The target is a DUF4351 domain-containing protein from Candidatus Accumulibacter, and the binder is a 75-residue miniprotein.

Target sequence: MSGGELMLTIAEQWEQLAMEKGIEKGEARLLTQLLTWRFGPPPAWVETKLAHAEPALMEAWAKRVLDAQTLDAVFVERG
Starting binder: SNLSAEEIVRRAKEILEKAAKGEGQKGVLLAAFPVYREVLKAAMGFEDEEEAERVLDEVLEIIKEALEEAKELEQ

The two are predicted to dock like this:
């Protein structure tokens, strides 16, 4: 069932990349709304951070939105 | 497997409203990301890009409303 994952055509690779980028942009949009809800409109450095974040990292940040006391605390990786 | 825009929104609303009533703000937040991810996947299958964008915006509003509802229920 997973044989197609090994040999994608160039067109299929482009479609998959576009989907992944669309999902990442959508997840960043959701996280931006959650941050805005809690802390107000986020500053530009947040946009930069979200633009370069992997989905798993964005999900980890989302889990901290309610518990963080400051915007900076949402993005602390070392604890 | 091809859900309509109305059905996608309805399903998201049901999940988020249940979370708001039973699990509070944290429950809504924890549900919001997996729900929105599934909505993103479904909307990317739409041929009409304007309809896909409308669905995504509508679900974002539903998430915000669910958070507000959960906050009010804590009182």
């Amino acid at each position: 069932m997973s044989g197609g994952e090994l040999m994608l055509t160039i067109a299929e690779q482009w479609e998959q990349l576009a989907m992944e980028k669309g999902i990442e942009k959508g997840e960043a949009r959701l996280l931006t709304q959650l941050l805005t809800w809690r802390f107000g409109p986020p500053p530009a450095w947040v946009e930069t951070k979200l633009a370069h974040a992997e989905p798993a990292l964005m999900e980890a940040w989302a889990k901290r939105v309610l518990d963080a006391q400051t915007l900076d605390a949402v993005f602390v990786e070392r604890g | 497997s091809n859900l309509s825009a109305e059905e996608i929104v309805r399903r998201a609303k049901e999940i988020l409203e249940k979370a708001a009533k039973g699990e509070g703000q944290k429950g809504v937040l924890l549900a919001a990301f997996p729900v929105y991810r599934e909505v993103l996947k479904a909307a990317m299958g739409f041929e009409d890009e304007e309809e896909a964008e409308r669905v995504l915006d509508e679900v974002l509003e539903i998430i915000k409303e669910a958070l507000e509802e959960a906050k009010e229920l804590e009182q």

Everything said here about structure and binding comes from computer prediction, not from measurement.

Answer with up, down, or flat: how does changing L30T + F33L affect binding? Flat, by prediction: the variant comes out about level with the starting binder, which stays the running best. Both residues sit on the binder's helix 2. L30 only grazes K63 of the target, and T30 only grazes L66, so little is at stake there. F33 does more, lying against the target's E27, L30, L31, L34 and A62. L33 keeps E27 and L30, adds E59 and gives up the rest. One greasy side chain replaces another, which may be why the loss of the ring costs so little.

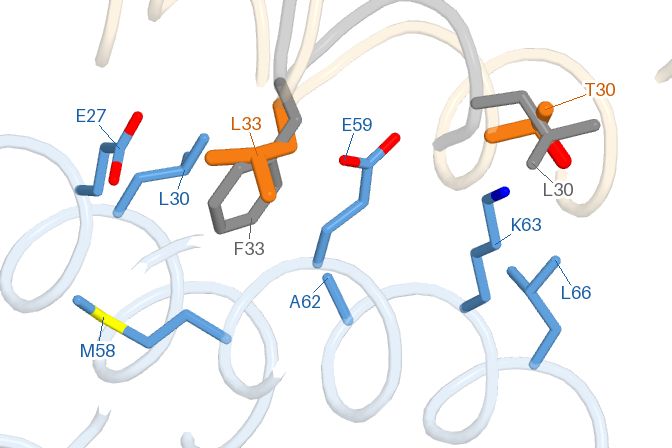
Close-up of L30T and F33L, with the old side chains in gray, the new ones in orange and target residues including E27, L30, E59 and A62 in blue. Dashes in these pictures mark polar contacts in a single prediction; the text follows the consensus of the predictions, so the two can differ.

Imagine a version of this binder that differs from the running best only by Y36A + L67I. How would its affinity for the target compare? Far lower, according to the model, so the starting binder is kept. Y36, on helix 2, rests against G26 and L30 of the target, while L67, on helix 3, lies against the target's W37. With both changed, the prediction no longer settles on a way of docking, so there are no new contacts to read. Alanine is much smaller than tyrosine and has no ring, so a lost foothold at G26 and L30 is a likely part of the trouble. The pair is tested together, though, and the share owed to L67I is unknown.

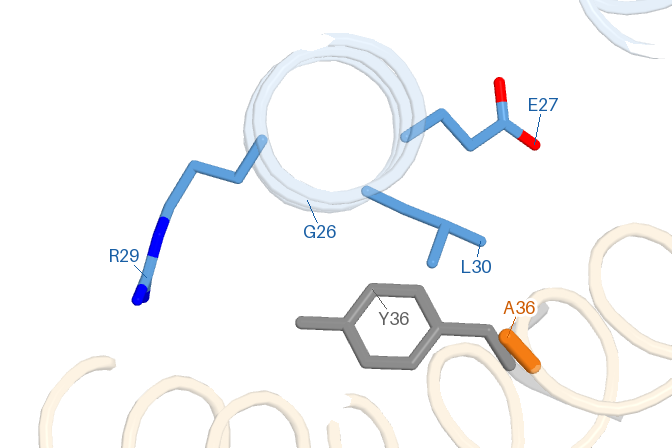
Close-up of Y36A on the binder, with target residues G26, E27, R29 and L30.

What does Q25M + L60A do to the binder's affinity for the target? Nothing meaningful is predicted; affinity holds steady, and the starting binder remains the running best. On helix 2, Q25 touches the target's W37 and L66, and M25 keeps only L66. On helix 3, L60 lies against R29, L30 and Q33 of the target, while the shorter A60 just brushes L30 and Q33. The binder's R37 also loses its salt bridge with the target's E59, though neither change is at that position. On contacts alone this looks like a loss, and they don't explain why the prediction stays level.

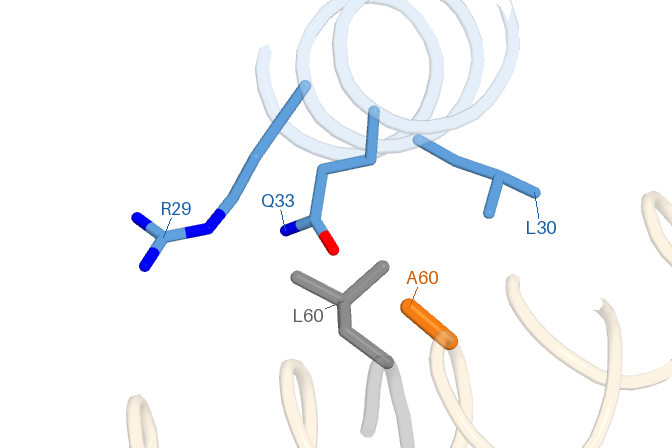
Close-up of L60A on the binder, with target residues R29, L30 and Q33.

What happens to binding if we go with K26F + L60I + L67F? It is expected to get weaker, so the starting binder carries on. K26, on helix 2, lies along the target's L66, and F26 hardly reaches it. On helix 3, I60 keeps R29 of the target but lets go of L30 and Q33. F67 goes the other way, holding W37 and adding the target's L34 and L66. Leucine and isoleucine are equally greasy, so the shape of the side chain at 60 may matter, but three changes at once leave the blame unassigned. What the trial does show is that extra contacts at 67 don't rescue the design.

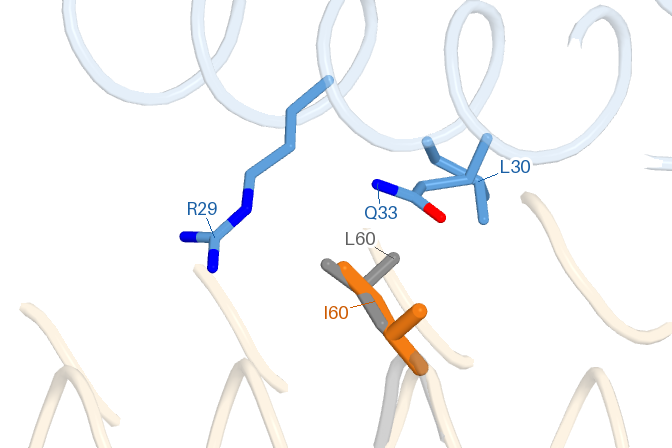
Close-up of L60I on the binder, with target residues R29, L30 and Q33.

Say whether Q25M + L56M hurts or helps the binder's binding to the target. It helps, the model says, and this variant becomes the running best. M25, on helix 2, touches W37 and L66 of the target just as Q25 does, but with a greasier side chain, which probably suits those two greasy neighbors. Position 56, on helix 3, has no lasting contact with the target before or after. Elsewhere, the binder's E68 gains a hydrogen bond to W37, while R37 loses its salt bridge with E59. Nothing here separates the two changes, so the gain belongs to the pair.

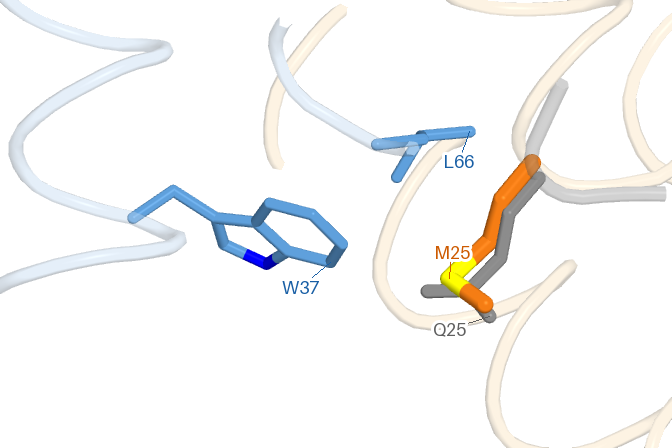
Close-up of Q25M on the binder, with target residues W37 and L66.

Judge the R37E + I63A variant: does binding to the target drop? Yes, and the predicted drop is large; the running best stays as it is. In that design R37, on helix 2, lies against I23 of the target and forms a salt bridge with E27. I63, on helix 3, rests on the target's L30. After the changes no dependable docked pose comes back. R37E swaps a positive charge for a negative one beside an acidic target residue, so repulsion is a reasonable suspect. I63A also trims a greasy contact, and its part can't be told apart.

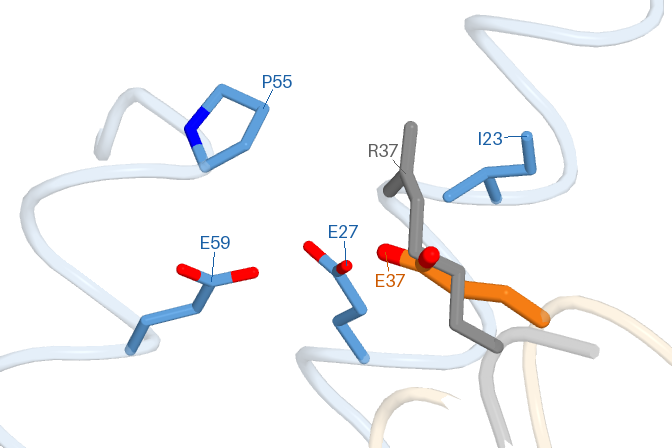
Close-up of R37E on the binder, with target residues I23, E27, P55 and E59.

Up, down, or flat: where does F33I + L40S take binding? Up, by prediction, and this variant is the new running best. Both positions are on helix 2. F33 spans E27, L30, L31, L34 and A62 of the target; I33 shifts to E59, A62 and K63. L40 lies against I23 and G26, whereas S40 only skims G22 and G26. Around them, the binder's L29 picks up K63, R37 regains its salt bridge with E59, and K41 reaches M19. On the other side of the ledger, M25 loses W37 and L66, and M44 loses M19. The contacts are mixed, so they don't say which change brings the gain.

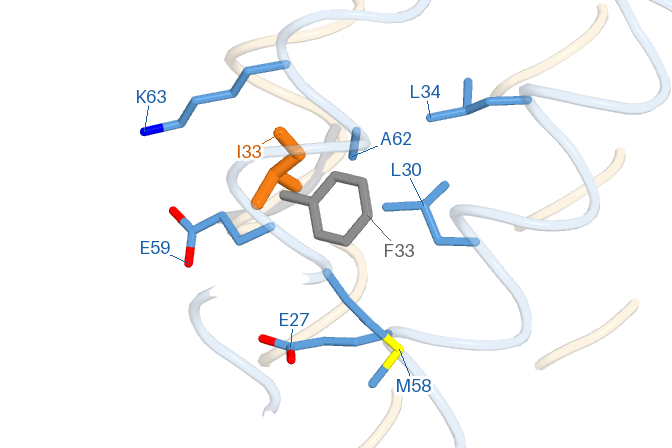
Close-up of F33I on the binder, with target residues including E27, L30, E59, A62 and K63.

Picture the running best with just R37E + E68Q. How does its affinity for the target compare? It is modelled as lower, and the running best is unchanged. R37 on helix 2 bridges two acidic target residues, E27 and E59. E37 instead puts a negative charge close to E27, and the likely result is repulsion where there was attraction. On helix 3, E68 lightly touches the target's W37, and Q68 has no lasting contact. M25 gains L66 and I63 gains W37, but L60 loses R29. This time a docked pose survives, yet the design is still weaker.

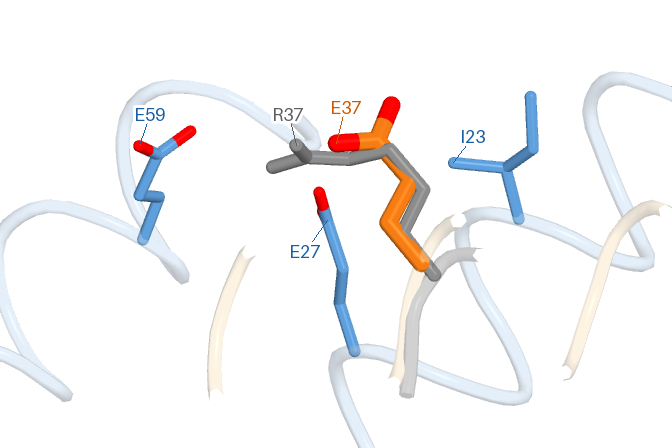
Close-up of R37E on the binder, with target residues I23, E27 and E59.

What does I33V + M56L do to the affinity? It lowers it, the prediction says, so the running best holds its place. On helix 2, I33 touches E59, A62 and K63 of the target, and V33 keeps only E59. Valine is the smaller side chain, which plausibly explains the two lost neighbors. On helix 3, L56 touches the target's R29 just as M56 does. Nearby, M44 gains M19, but L29 loses L34, and the binder's E53 loses its salt bridge with K25. The contact record points toward position 33, though it can't clear M56L.

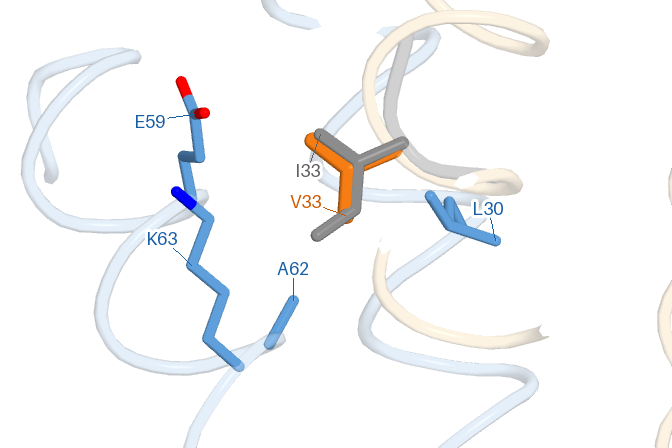
Close-up of I33V on the binder, with target residues L30, E59, A62 and K63.

What happens to binding with R37S + E53K + L67Y? It is predicted to become far weaker, and the running best is kept. R37, on helix 2, has salt bridges with the target's E27 and E59. E53, on helix 3, has them with K25 and R29, and L67, also on helix 3, lies against W37. With all three changed, the model finds no pose it can trust. Serine carries no charge to offer E27 and E59, and lysine at 53 sets positive against positive, so the lost charge pairing is a likely cause. How much L67Y adds is unknown.

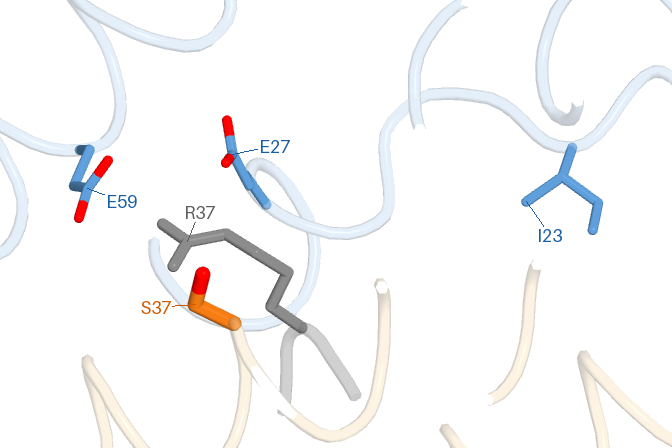
Close-up of R37S on the binder, with target residues I23, E27 and E59.

Does L30M + S40N + K64Y hurt or help? It helps, according to the prediction, and the variant takes over as the running best. On helix 2, L30 only grazes K63 of the target, while the longer M30 rests firmly on it. S40 just skims G22 and G26, but the side chain of N40 makes a hydrogen bond to the backbone of G22. On helix 3, K64 lies against W37, and Y64 covers both Q33 and W37. M25 also regains W37 and L66, and K26 regains L66, while K41 and M56 lose touch with the target. Each of the three changes gains something, and no trial here splits the credit.

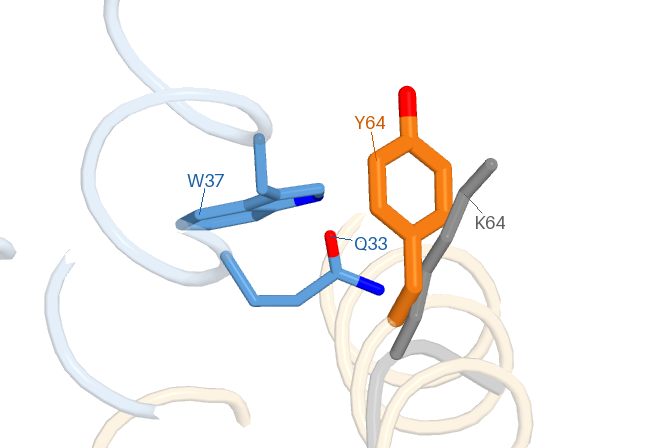
Close-up of K64Y on the binder, with target residues Q33 and W37.

Judge Y36L + Y64R: does binding to the target drop? Yes, steeply, in the model's view, and the running best stays put. Y36 on helix 2 lies against G26 and L30 of the target, and Y64 on helix 3 against Q33 and W37. Once both are replaced, no convincing docked pose remains. L36 is still greasy but has no aromatic ring, and R64 trades a ring for a charge, so the loss of aromatic side chains may be what hurts. Which of the two matters more can't be read from this pair.

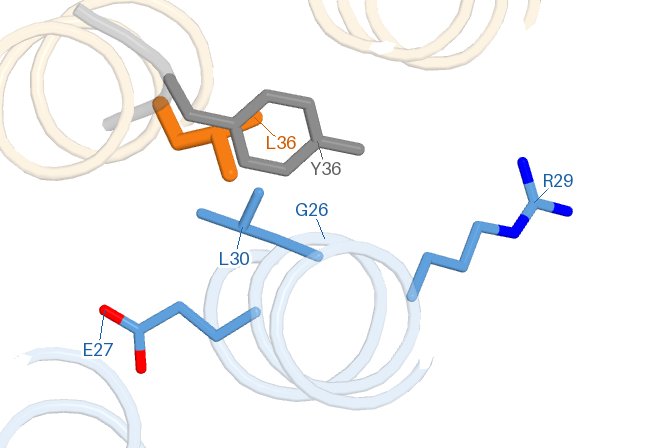
Close-up of Y36L on the binder, with target residues G26, E27, R29 and L30.

Up, down, or flat for M25V + L67T? Down, and by a wide margin in the prediction, so the running best is retained. M25, on helix 2, touches W37 and L66 of the target, and L67, on helix 3, touches W37. Neither V25 nor T67 keeps any lasting contact. Both new side chains are smaller, and threonine is more polar as well, so they probably fill the space beside W37 poorly. M30 picks up L66, but K26 loses it, L29 loses K63, and the salt bridge from E53 to the target's K25 goes too.

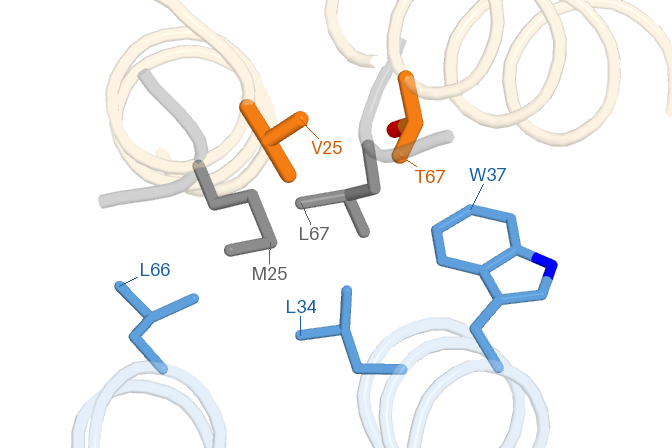
Close-up of M25V and L67T on the binder, with target residues L34, W37 and L66.

Suppose the running best differs only by N40G + E53F. How would its affinity compare? Much lower, by prediction, and the design is not carried forward. N40, on helix 2, holds the backbone of the target's G22 through its side chain. Glycine has no side chain to do that, and G40 only brushes I23. E53, on helix 3, has salt bridges with K25 and R29, while the uncharged F53 lies against M19 instead. The whole binder shifts in its pose, so several other contacts come and go. Losing both the hydrogen bond and the charge pairs is a fair guess at the cause, with the shares unknown.

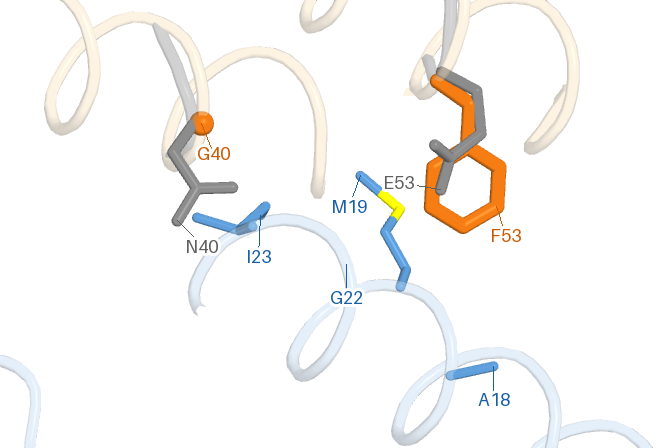
Close-up of N40G and E53F, with the old binder laid onto the new pose, and target residues A18, M19, G22 and I23.

What does L60I + L67F do to affinity? It is expected to lower it, and the running best remains. Both positions are on helix 3. L60 touches R29, L30 and Q33 of the target and also makes a hydrogen bond to Q33 through its own backbone; I60 keeps only a contact with Q33. F67 holds W37 and adds L34 and L66. Meanwhile M25 loses L66, E53 loses its salt bridge with K25, and E68 no longer lies against W37. The same two changes also appear together in the weaker K26F trial. The larger ring at 67 may be crowding its neighbors, but that remains a guess.

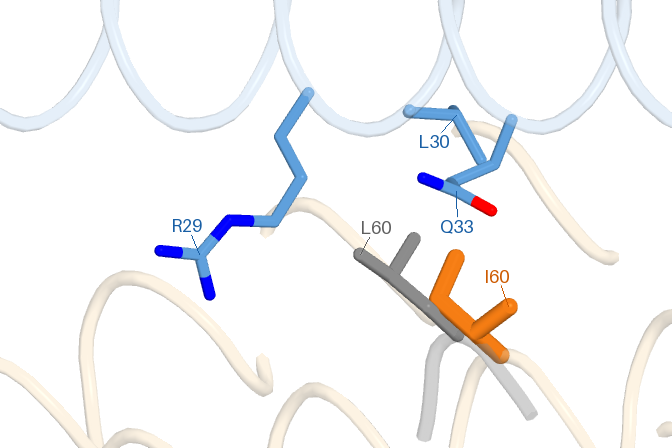
Close-up of L60I on the binder, with target residues R29, L30 and Q33.

What happens to binding if we go with L29Y + E68G? It gets far weaker in the model, so the running best is unchanged. L29, on helix 2, lies against L34, K63 and L66 of the target; Y29 gives up K63 for V65. E68, on helix 3, both touches W37 and hydrogen-bonds to it, and G68, with no side chain, does neither. M25 also loses W37, Y64 loses Q33, and the backbone hydrogen bond from L60 to Q33 disappears. The missing side chain at 68 is a plausible cause, but Y29 is bulkier and more polar than leucine and may share the blame.

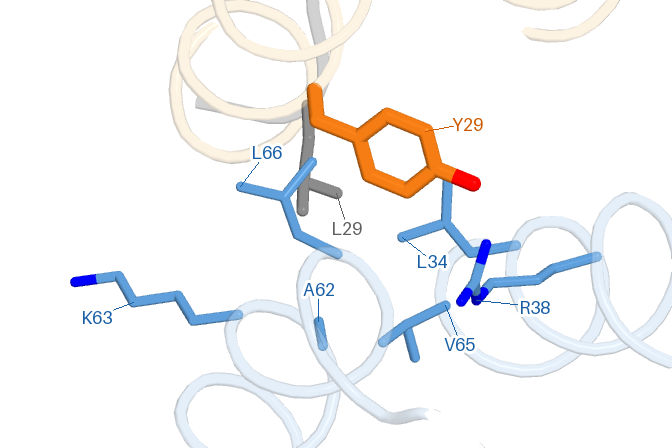
Close-up of L29Y on the binder, with target residues including L34, K63, V65 and L66.

Say whether L29M + I33R + M56I hurts or helps. It hurts, the prediction says, and the running best stays. On helix 2, M29 keeps L34 and L66 of the target, drops K63 and adds W37 and V65. R33 forms salt bridges with E27 and E59 and touches L30, but leaves A62 and K63. On helix 3, I56 rests on R29, which M56 only grazes. Y36 even gains a hydrogen bond to the backbone of G26. Against that, K26 loses both L66 and its salt bridge with D67, and M30 loses K63. New salt bridges evidently don't guarantee a stronger prediction, and the contacts don't settle why.

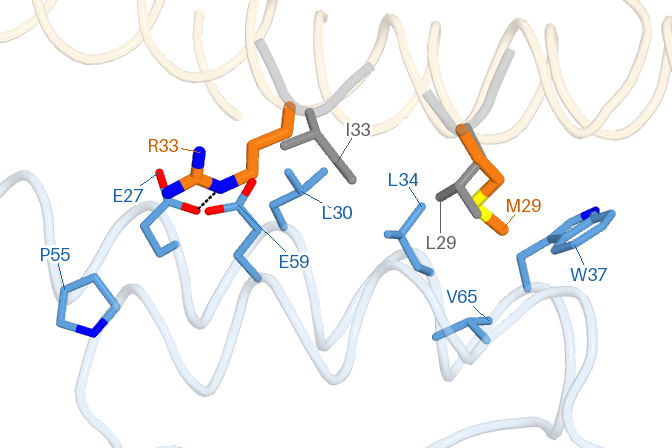
Close-up of L29M and I33R on the binder, with target residues including E27, L34, W37, E59 and V65.

Judge L29Y + E68W: does binding drop? Yes, by a large margin in the computed ranking, and the running best is kept. On helix 2, Y29 again exchanges the target's K63 for V65 while holding L34 and L66. On helix 3, W68 has no lasting contact with the target, so the hydrogen bond and the touch that E68 gives W37 are both gone. I33 loses K63, and L60 loses its backbone hydrogen bond to Q33. A large aromatic at 68 does no better than glycine beside the same Y29, which suggests that neither size nor its absence replaces the glutamate here.

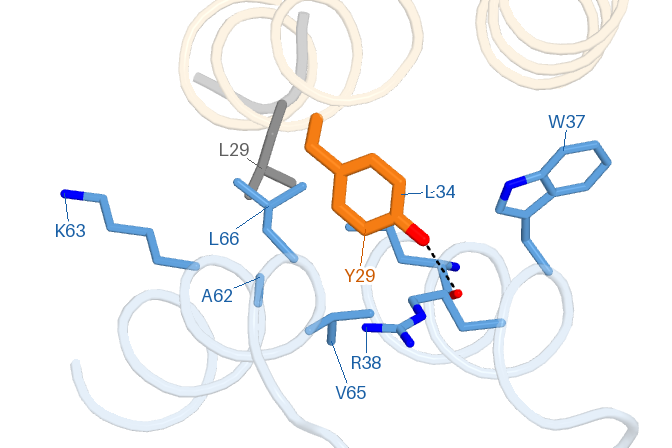
Close-up of L29Y on the binder, with target residues including L34, W37, K63, V65 and L66.

Up, down, or flat: what do K26Y + N40I + M44P do to binding? Down, and far down by prediction, so the running best does not change. All three are on helix 2. K26 touches L66 of the target and forms a salt bridge with D67; Y26 keeps L66 but has no charge for D67. I40 lies against I23 and G26, yet loses the side-chain hydrogen bond to the backbone of G22. P44 keeps M19 and loses G22. Proline tends to disrupt a helix, so M44P is a strong suspect, though the other two changes each give up a polar link as well.

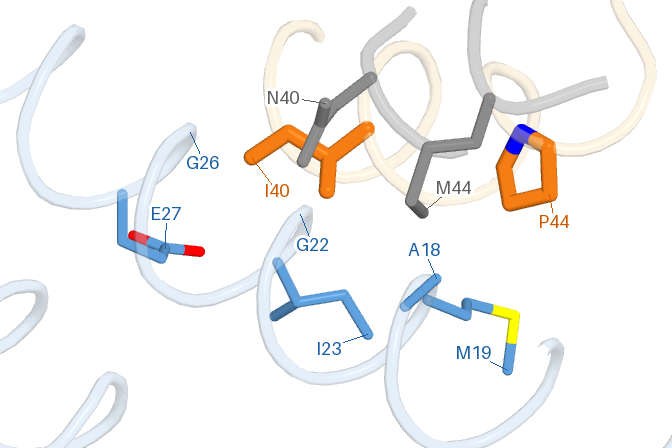
Close-up of N40I and M44P on the binder, with target residues including M19, G22, I23 and G26.

The overall best is therefore the design from the L30M + S40N + K64Y trial, which is predicted to bind far better than the starting binder. It differs from the start by Q25M, L30M, F33I, L40N, L56M and K64Y.

Final binder: SNLSAEEIVRRAKEILEKAAKGEGMKGVLMAAIPVYREVNKAAMGFEDEEEAERVMDEVLEIIYEALEEAKELEQ

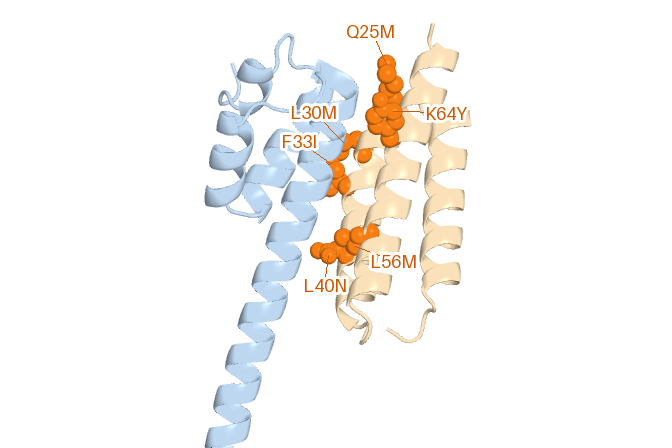
The whole final complex, with the target in pale blue, the binder in pale orange and the side chains that differ from the start as orange spheres.

So what does this target want from a binder? The predictions favor a greasy patch framed by well-placed charges. Around the target's W37 and L66, they favor methionine at 25 and leucine at 29 and 67, with tyrosine at 64 in the best design. Every replacement tried at 29 or 67 sits in a weaker design, though always alongside other changes. At 33, isoleucine does best, and the valine and arginine variants fall behind. At 36, keep tyrosine, since both designs without it collapse.

The charges need their signs matched. R37 faces the target's acidic E27 and E59, and every design with glutamate or serine there is weaker. E53 and D57 face the basic R29, and both changes tried at 53 come with large losses. E68 serves W37 better than glutamine, glycine or tryptophan appears to. At 40, a small polar side chain that can reach G22 is favored over glycine or isoleucine.

What to avoid is reversed charge at 37 or 53, proline at 44, and extra bulk at 29. Position 60 is less clear: alanine is tolerated in one pairing, while isoleucine appears only in weaker designs. Most changes arrive in company, so these are leanings to test one at a time, not rules.